# A minibinder against a nucleoside 2-deoxyribosyltransferase-like protein

Target, a nucleoside 2-deoxyribosyltransferase-like protein from Candidatus Saccharimonadia: MRVISPDNRGLHEILPSVDLFLAGGITNCPDWQAEALALLSNQDITVANPRRKRALAFQGKGATHQIEWEYEYLKRARVVLFWFPKESLCPIALFELGKELESGSRVVIGVHPEYSRRFDVITQVRCYDPEFPVYDKLADVVVAAQLALNY

Starting binder, 72 residues: MSQFERNRETALALLDEAEAILAQPNPDKQEAIGLLMKAHRLYAKMSQAPEDEEKTEQVRTFYIRHVAIANQ

The site comprises a target helix carrying D140, V143, A144, Q146, L147 and N150, the terminal Y151, and a loop bearing P133, Y135 and D136. Binder helix 2 lies across it, and helix 3 adds a hydrogen bond. Residues numbered above 72 always belong to the target.

All structures and changes in binding here are predictions, not measurements. Each variant is built on, and compared with, the best design so far, called the reference.

## Helix 3 and the interface margins

The first variant, I64Y, replaces a helix 3 isoleucine with no steady target contact. It leaves the design a stronger binder in the prediction and becomes the reference. Y64 makes no steady contact either, so the contacts do not explain the gain.

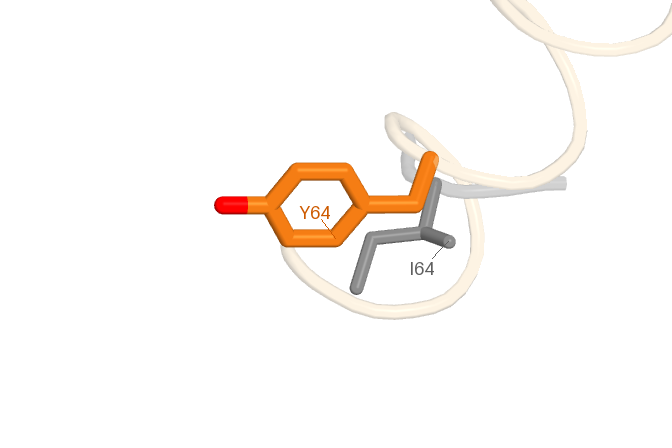
I64Y, with the old side chain gray and the new one orange; target residues, blue in these close-ups, are too distant to appear. In every panel, a dashed line is a polar contact in that particular model; the discussion ignores those that don't recur across predictions.

S47T changes a serine with no lasting target contact, and N71L removes a hydrogen bond to target Q146. The variant is thought to be better able to bind, and both mutations are kept. T47 grazes D136, while L71 packs against Q146 and N150. Binder A44 also reaches P133, and R60 forms a salt bridge with D140. Broader packing may outweigh the lost bond, though neither mutation is tested alone.

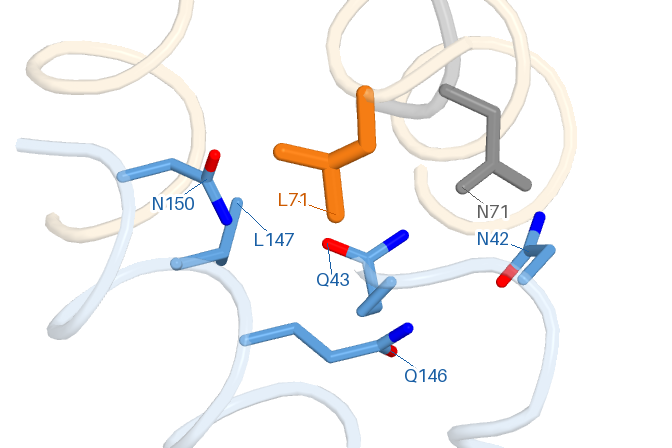
N71L with target Q43, Q146, L147 and N150.

N7D alters a helix 1 position with no steady contact. Alongside it, Q48A trims a glutamine that hydrogen-bonds to target R118, D136 and the V134 backbone. The predicted consequence is weakened binding, so the reference stands. D7 makes no steady contact and A48 only brushes R126. Losing the glutamine's polar network is the likelier cause.

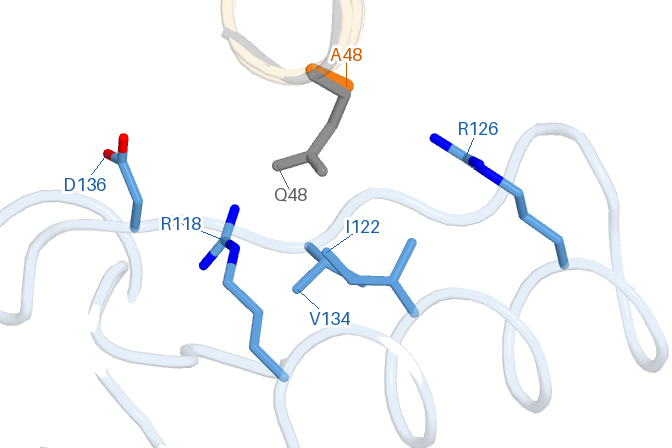
Q48A with target R118, R126, V134 and D136.

E9M replaces a helix 1 glutamate that does not engage the target, and Y63A removes a ring resting on target V143. The pair improves predicted binding and enters the reference. Neither new residue holds a contact, but binder Y64 now packs on A139 and D140, while R60 stops packing on D140. Removing one ring may let its neighbour settle against the target, although M9 could also contribute.

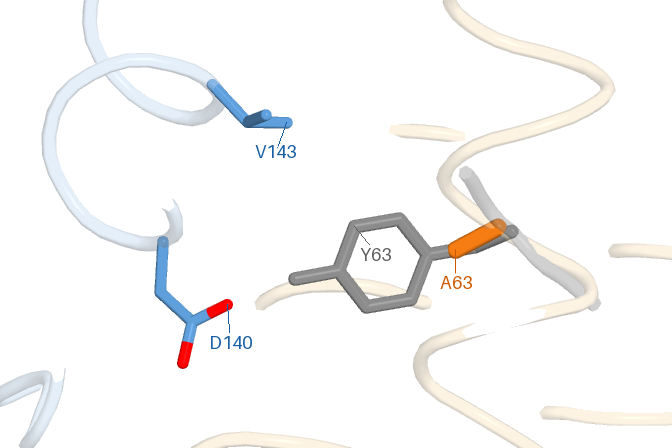
Y63A with target D140 and V143.

## The face of helix 2

H40Y changes a central histidine that touches target Y135, D140, V143, A144 and L147 and hydrogen-bonds to the D140 backbone. L71T shortens the leucine against Q146 and N150. Owing to these mutations, the modelled complex weakens greatly, and both are dropped. Y40 sits against A144, L147 and Y151, T71 barely reaches the target, and binder I33 and Y64 lose contacts. Tyrosine may be too long for the histidine's place, with reduced packing at 71 adding to the cost.

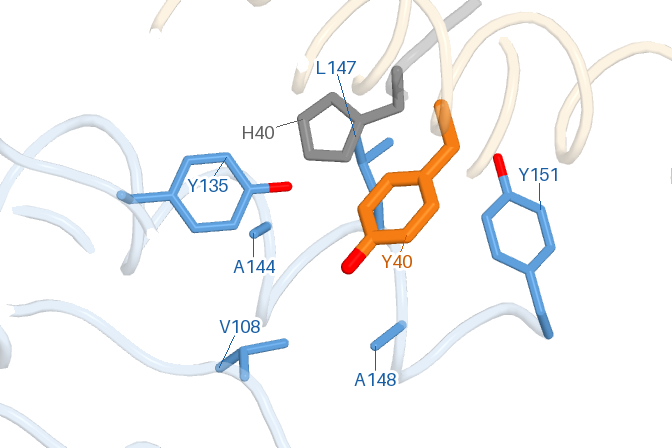
H40Y, with the old binder laid onto the new pose, among target Y135, A144, L147 and Y151.

I33W enlarges a residue lying against target L147, N150 and Y151, and A44I enlarges one against P133 and Y135. They leave a much weaker binder in the prediction and are discarded. The binder cannot be placed reliably, so its new contacts are unknown. Either larger side chain could prop helix 2 away from the surface.

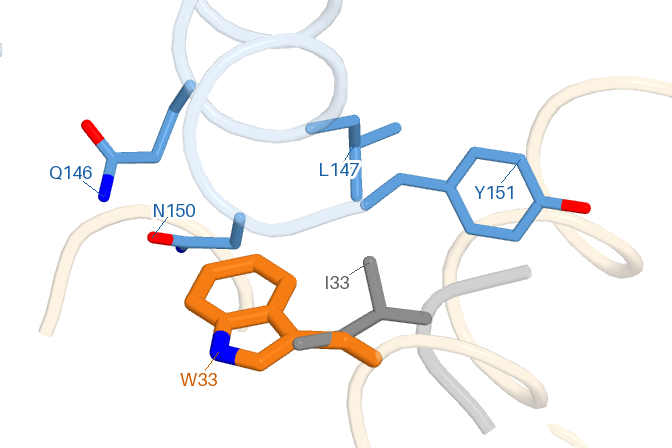
I33W with target Q146, L147, N150 and Y151.

Q30A removes a glutamine that hydrogen-bonds to the target N150 backbone and leans on Y151. Y43H replaces a binder tyrosine that packs on Y135 and D140 and hydrogen-bonds to the latter. This variant is thought to be less able to bind and is set aside. A30 has no steady contact, and H43 scarcely reaches D140. Both side chains appear too short to do their predecessors' work.

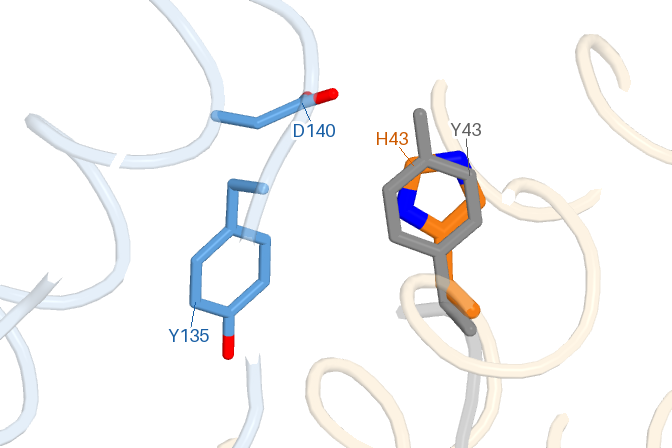
Y43H with target Y135 and D140.

## Along the target helix

R60K changes an arginine now only grazing target K137 and D140. Y64W replaces a tyrosine that packs on A139, D140 and V143 and hydrogen-bonds to D140 and the backbone at A139 and D140. The expected consequence is greatly weakened binding, and neither is kept. K60 sits near the like-charged K137, while W64 retains the packing without the hydrogen bonds. Repulsion, the bulkier ring or both may be responsible.

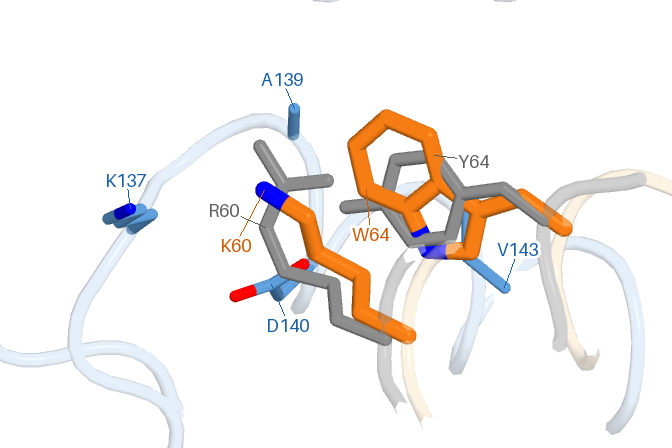
Y64W and R60K with target K137, A139, D140 and V143.

L36H changes a leucine against target L147, and L71I reshapes the one against Q146 and N150. Together they sharply weaken predicted binding, leaving the reference unchanged. Both new residues keep the same partners, so the contacts alone offer no explanation. Polar histidine may suit L147 poorly, and isoleucine's branch near the backbone may fit the helix less well.

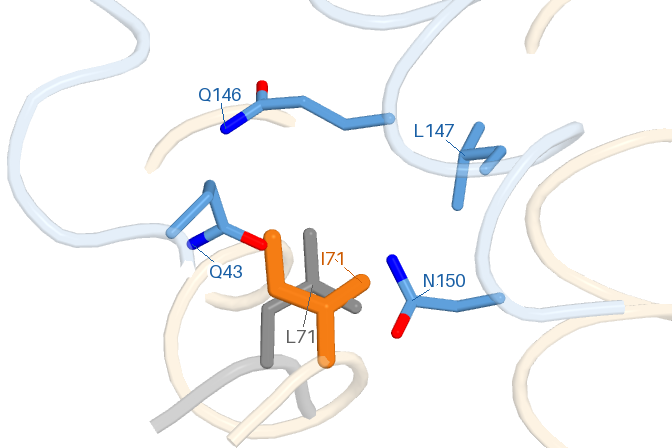
L71I with target Q43, Q146, L147 and N150.

H40F replaces the central histidine and its bond to the target D140 backbone, while L71F replaces the leucine on Q146 and N150. With these mutations, the complex is predicted to hold about as before, and the reference stays. F40 keeps the histidine's packing except on A144, and F71 additionally reaches L147. Both sites seem to accommodate a nonpolar ring.

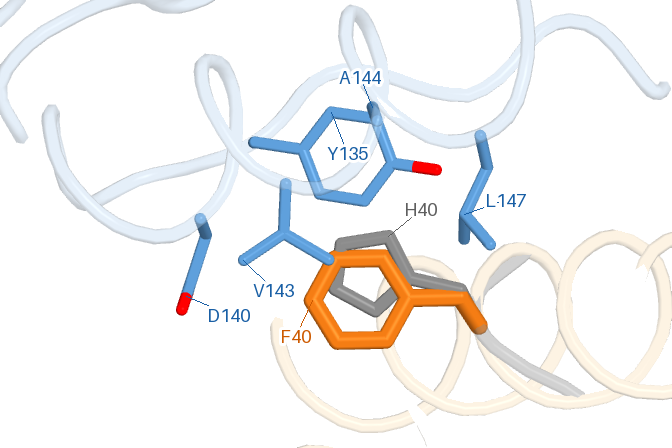
H40F with target Y135, D140, V143, A144 and L147.

## Around the target loop

R41F changes an arginine resting on target P133, and Y43H again replaces the tyrosine on Y135 and D140. The pair leaves a weaker binder by prediction and is not adopted. F41 packs on E131 and P133, but H43 hardly touches D140, and binder Y64 loses its packing there. Both variants containing Y43H fare worse, which suggests that the tyrosine's reach matters without proving it.

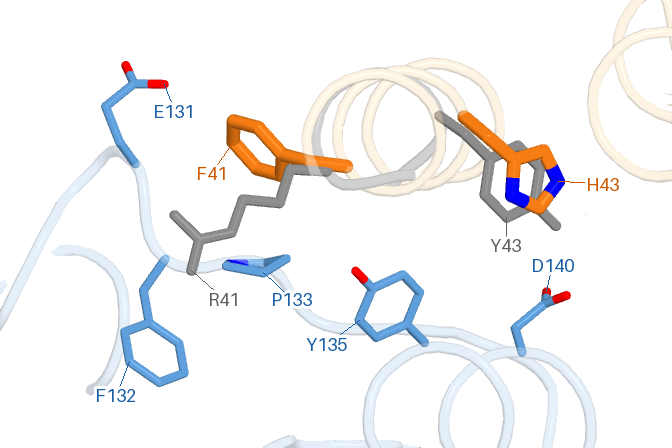
R41F and Y43H with target E131, P133, Y135 and D140.

A44L enlarges the alanine against target P133 and Y135, and V67F enlarges a valine against V143 and L147. The variant is thought to be far less able to bind and is dropped. L44 keeps its partners, but F67 loses L147. Binder K45 loses a salt bridge to E131, and Q48 and Y64 lose hydrogen bonds to the target backbone, although the L71 backbone gains one to target Q43. The added bulk probably shifts the binder off these polar contacts.

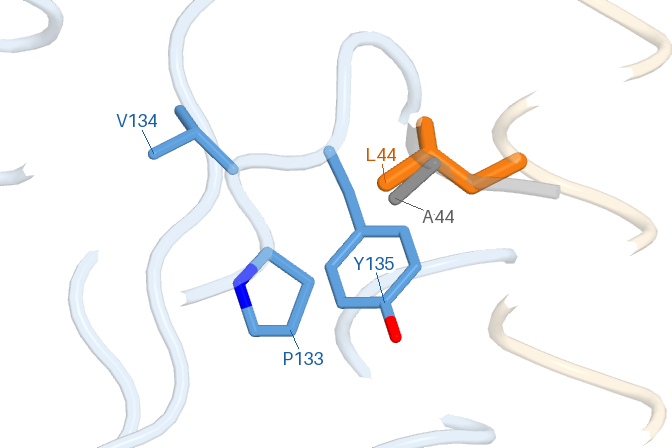
A44L with target P133, V134 and Y135.

G34W puts a large ring at a glycine that skims target Y151, and R60E reverses the charge near K137 and D140. The computed consequence is severely weakened binding, so the reference holds. No dependable binding arrangement emerges. Tryptophan may crowd Y151, or glutamate may repel D140.

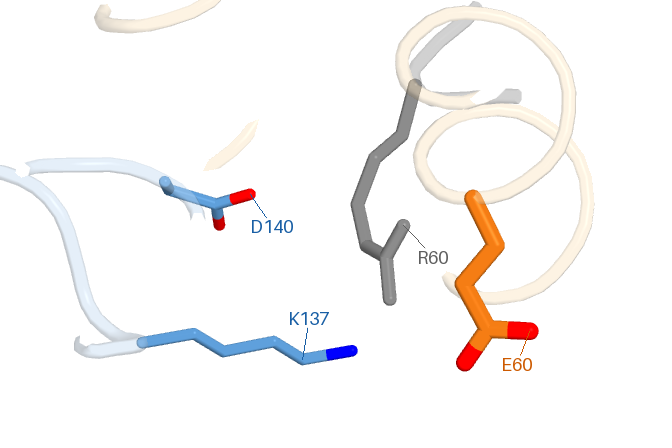
R60E, laid onto the earlier design's pose, with target K137 and D140.

## The centre of the interface

M37L changes a methionine on target L147 and Y151, while Y64F removes the hydroxyl from the tyrosine bonded to A139 and D140. The pair has little effect on predicted binding and is not carried forward. L37 and F64 preserve the packing, and R60 packs on D140 again. The lost hydrogen bonds appear dispensable here, so ring shape may matter more at 64.

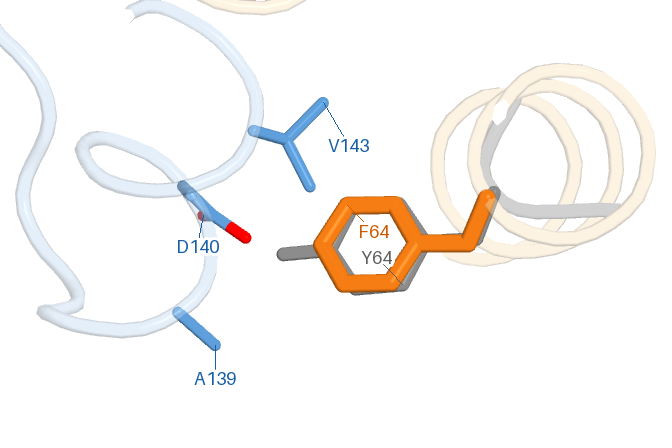
Y64F with target A139, D140 and V143.

H40F now comes alone, replacing the histidine that spans target Y135 to L147 and bonds to the D140 backbone. The modelled complex stays about as strong, and the reference keeps histidine. F40 retains all the packing partners without the hydrogen bond, though Y64 loses some contact with A139 and D140. A compact, flat ring seems to be the main requirement.

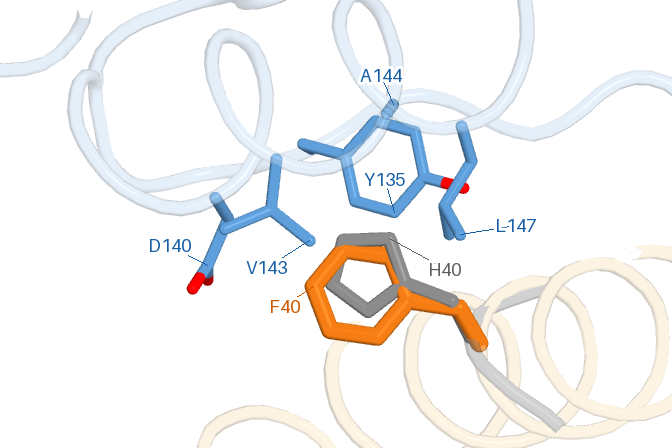
H40F with target Y135, D140, V143, A144 and L147.

L36Y enlarges the leucine on target L147, and H40R swaps the central ring for a long, charged chain. They leave a far weaker predicted binder and are discarded. The binder's position becomes uncertain. Crowding at 36, or burial of a charge beside V143 and L147, could account for this.

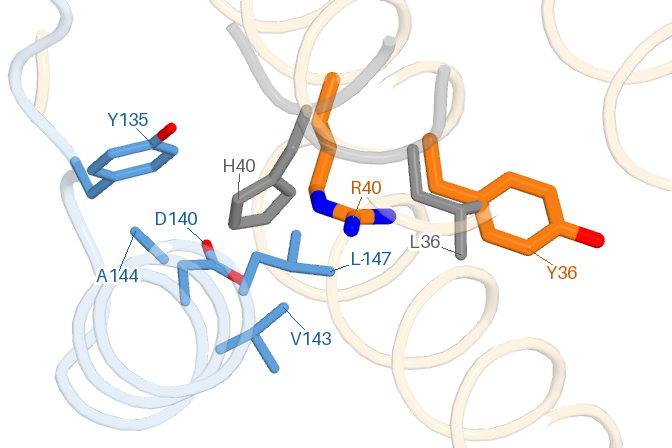
H40R and L36Y, laid onto the earlier design's pose, with target Y135, D140, V143, A144 and L147.

I33Q makes the residue on target L147, N150 and Y151 polar, and L36G removes another side chain from L147. The variant is thought to be much less able to bind and is not kept. Again the binder has no trustworthy placement. The pair probably strips hydrophobic cover from L147, and glycine may also loosen helix 2.

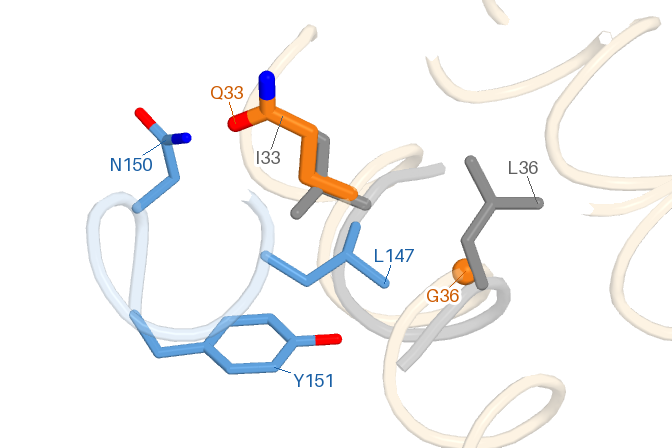
I33Q and L36G with target L147, N150 and Y151.

## The polar rim

Q30N shortens the glutamine that bonds to the target N150 backbone and rests on Y151. The predicted consequence is roughly preserved binding, and the reference is unchanged. N30 still packs on Y151 but lacks the hydrogen bond, suggesting that this bond contributes little.

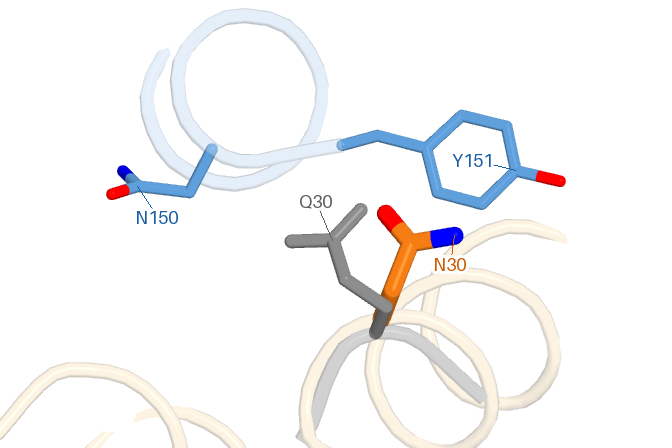
Q30N with target N150 and Y151.

K45R exchanges the lysine that forms a salt bridge with target E131. It has no clear effect on computed binding, so lysine stays. R45 keeps the bridge and adds packing on E131. Either positive side chain seems to serve.

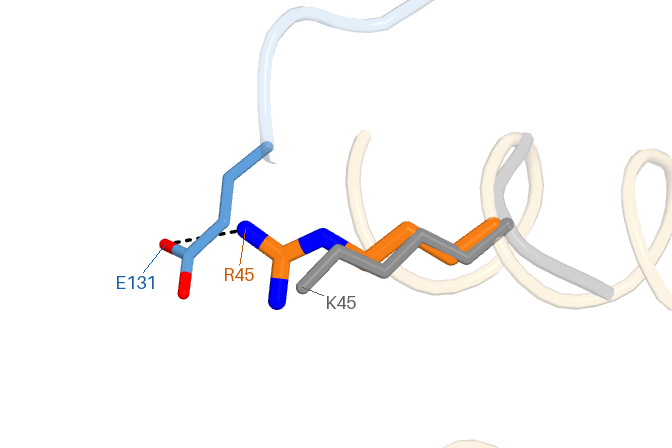
K45R with target E131.

## What the target wants

The best design carries E9M, S47T, Y63A, I64Y and N71L. It is predicted to bind far better than the start, with a confidently modelled interface.

Final binder: MSQFERNRMTALALLDEAEAILAQPNPDKQEAIGLLMKAHRLYAKMTQAPEDEEKTEQVRTFAYRHVAIALQ

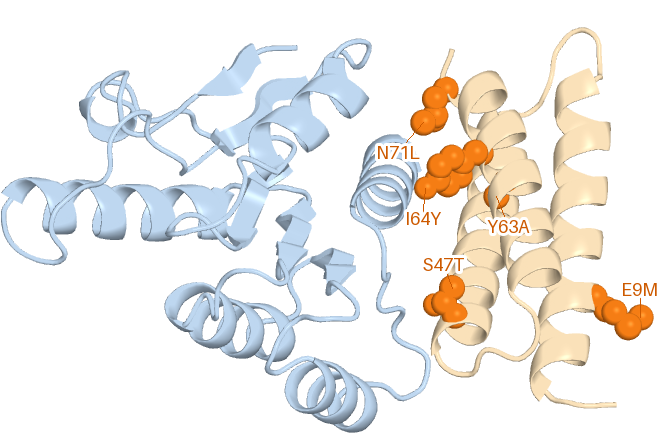
The final complex, with the target pale blue, the binder pale orange and side chains that differ from the start as orange spheres.

The predictions favor medium-sized hydrophobic residues around target L147 and Y151, supplied by binder I33, L36, M37 and V67. Position 40 suits histidine or phenylalanine. On helix 3, they favor tyrosine or phenylalanine at 64 against A139, D140 and V143, with alanine beside it at 63, and leucine or phenylalanine at 71 against Q146 and N150.

Toward the target loop, they favor a small residue at 44, tyrosine at 43 reaching D140, and glutamine at 48 bonding to R118, V134 and D136. Lysine or arginine at 45 pairs with E131, and arginine is the safest choice at 60.

They argue against extra bulk at 33, 34, 36, 44 and 67, polar replacements against L147, tyrosine or arginine at 40, and tryptophan at 64. These cautions come from paired mutations, so the share of each position remains uncertain.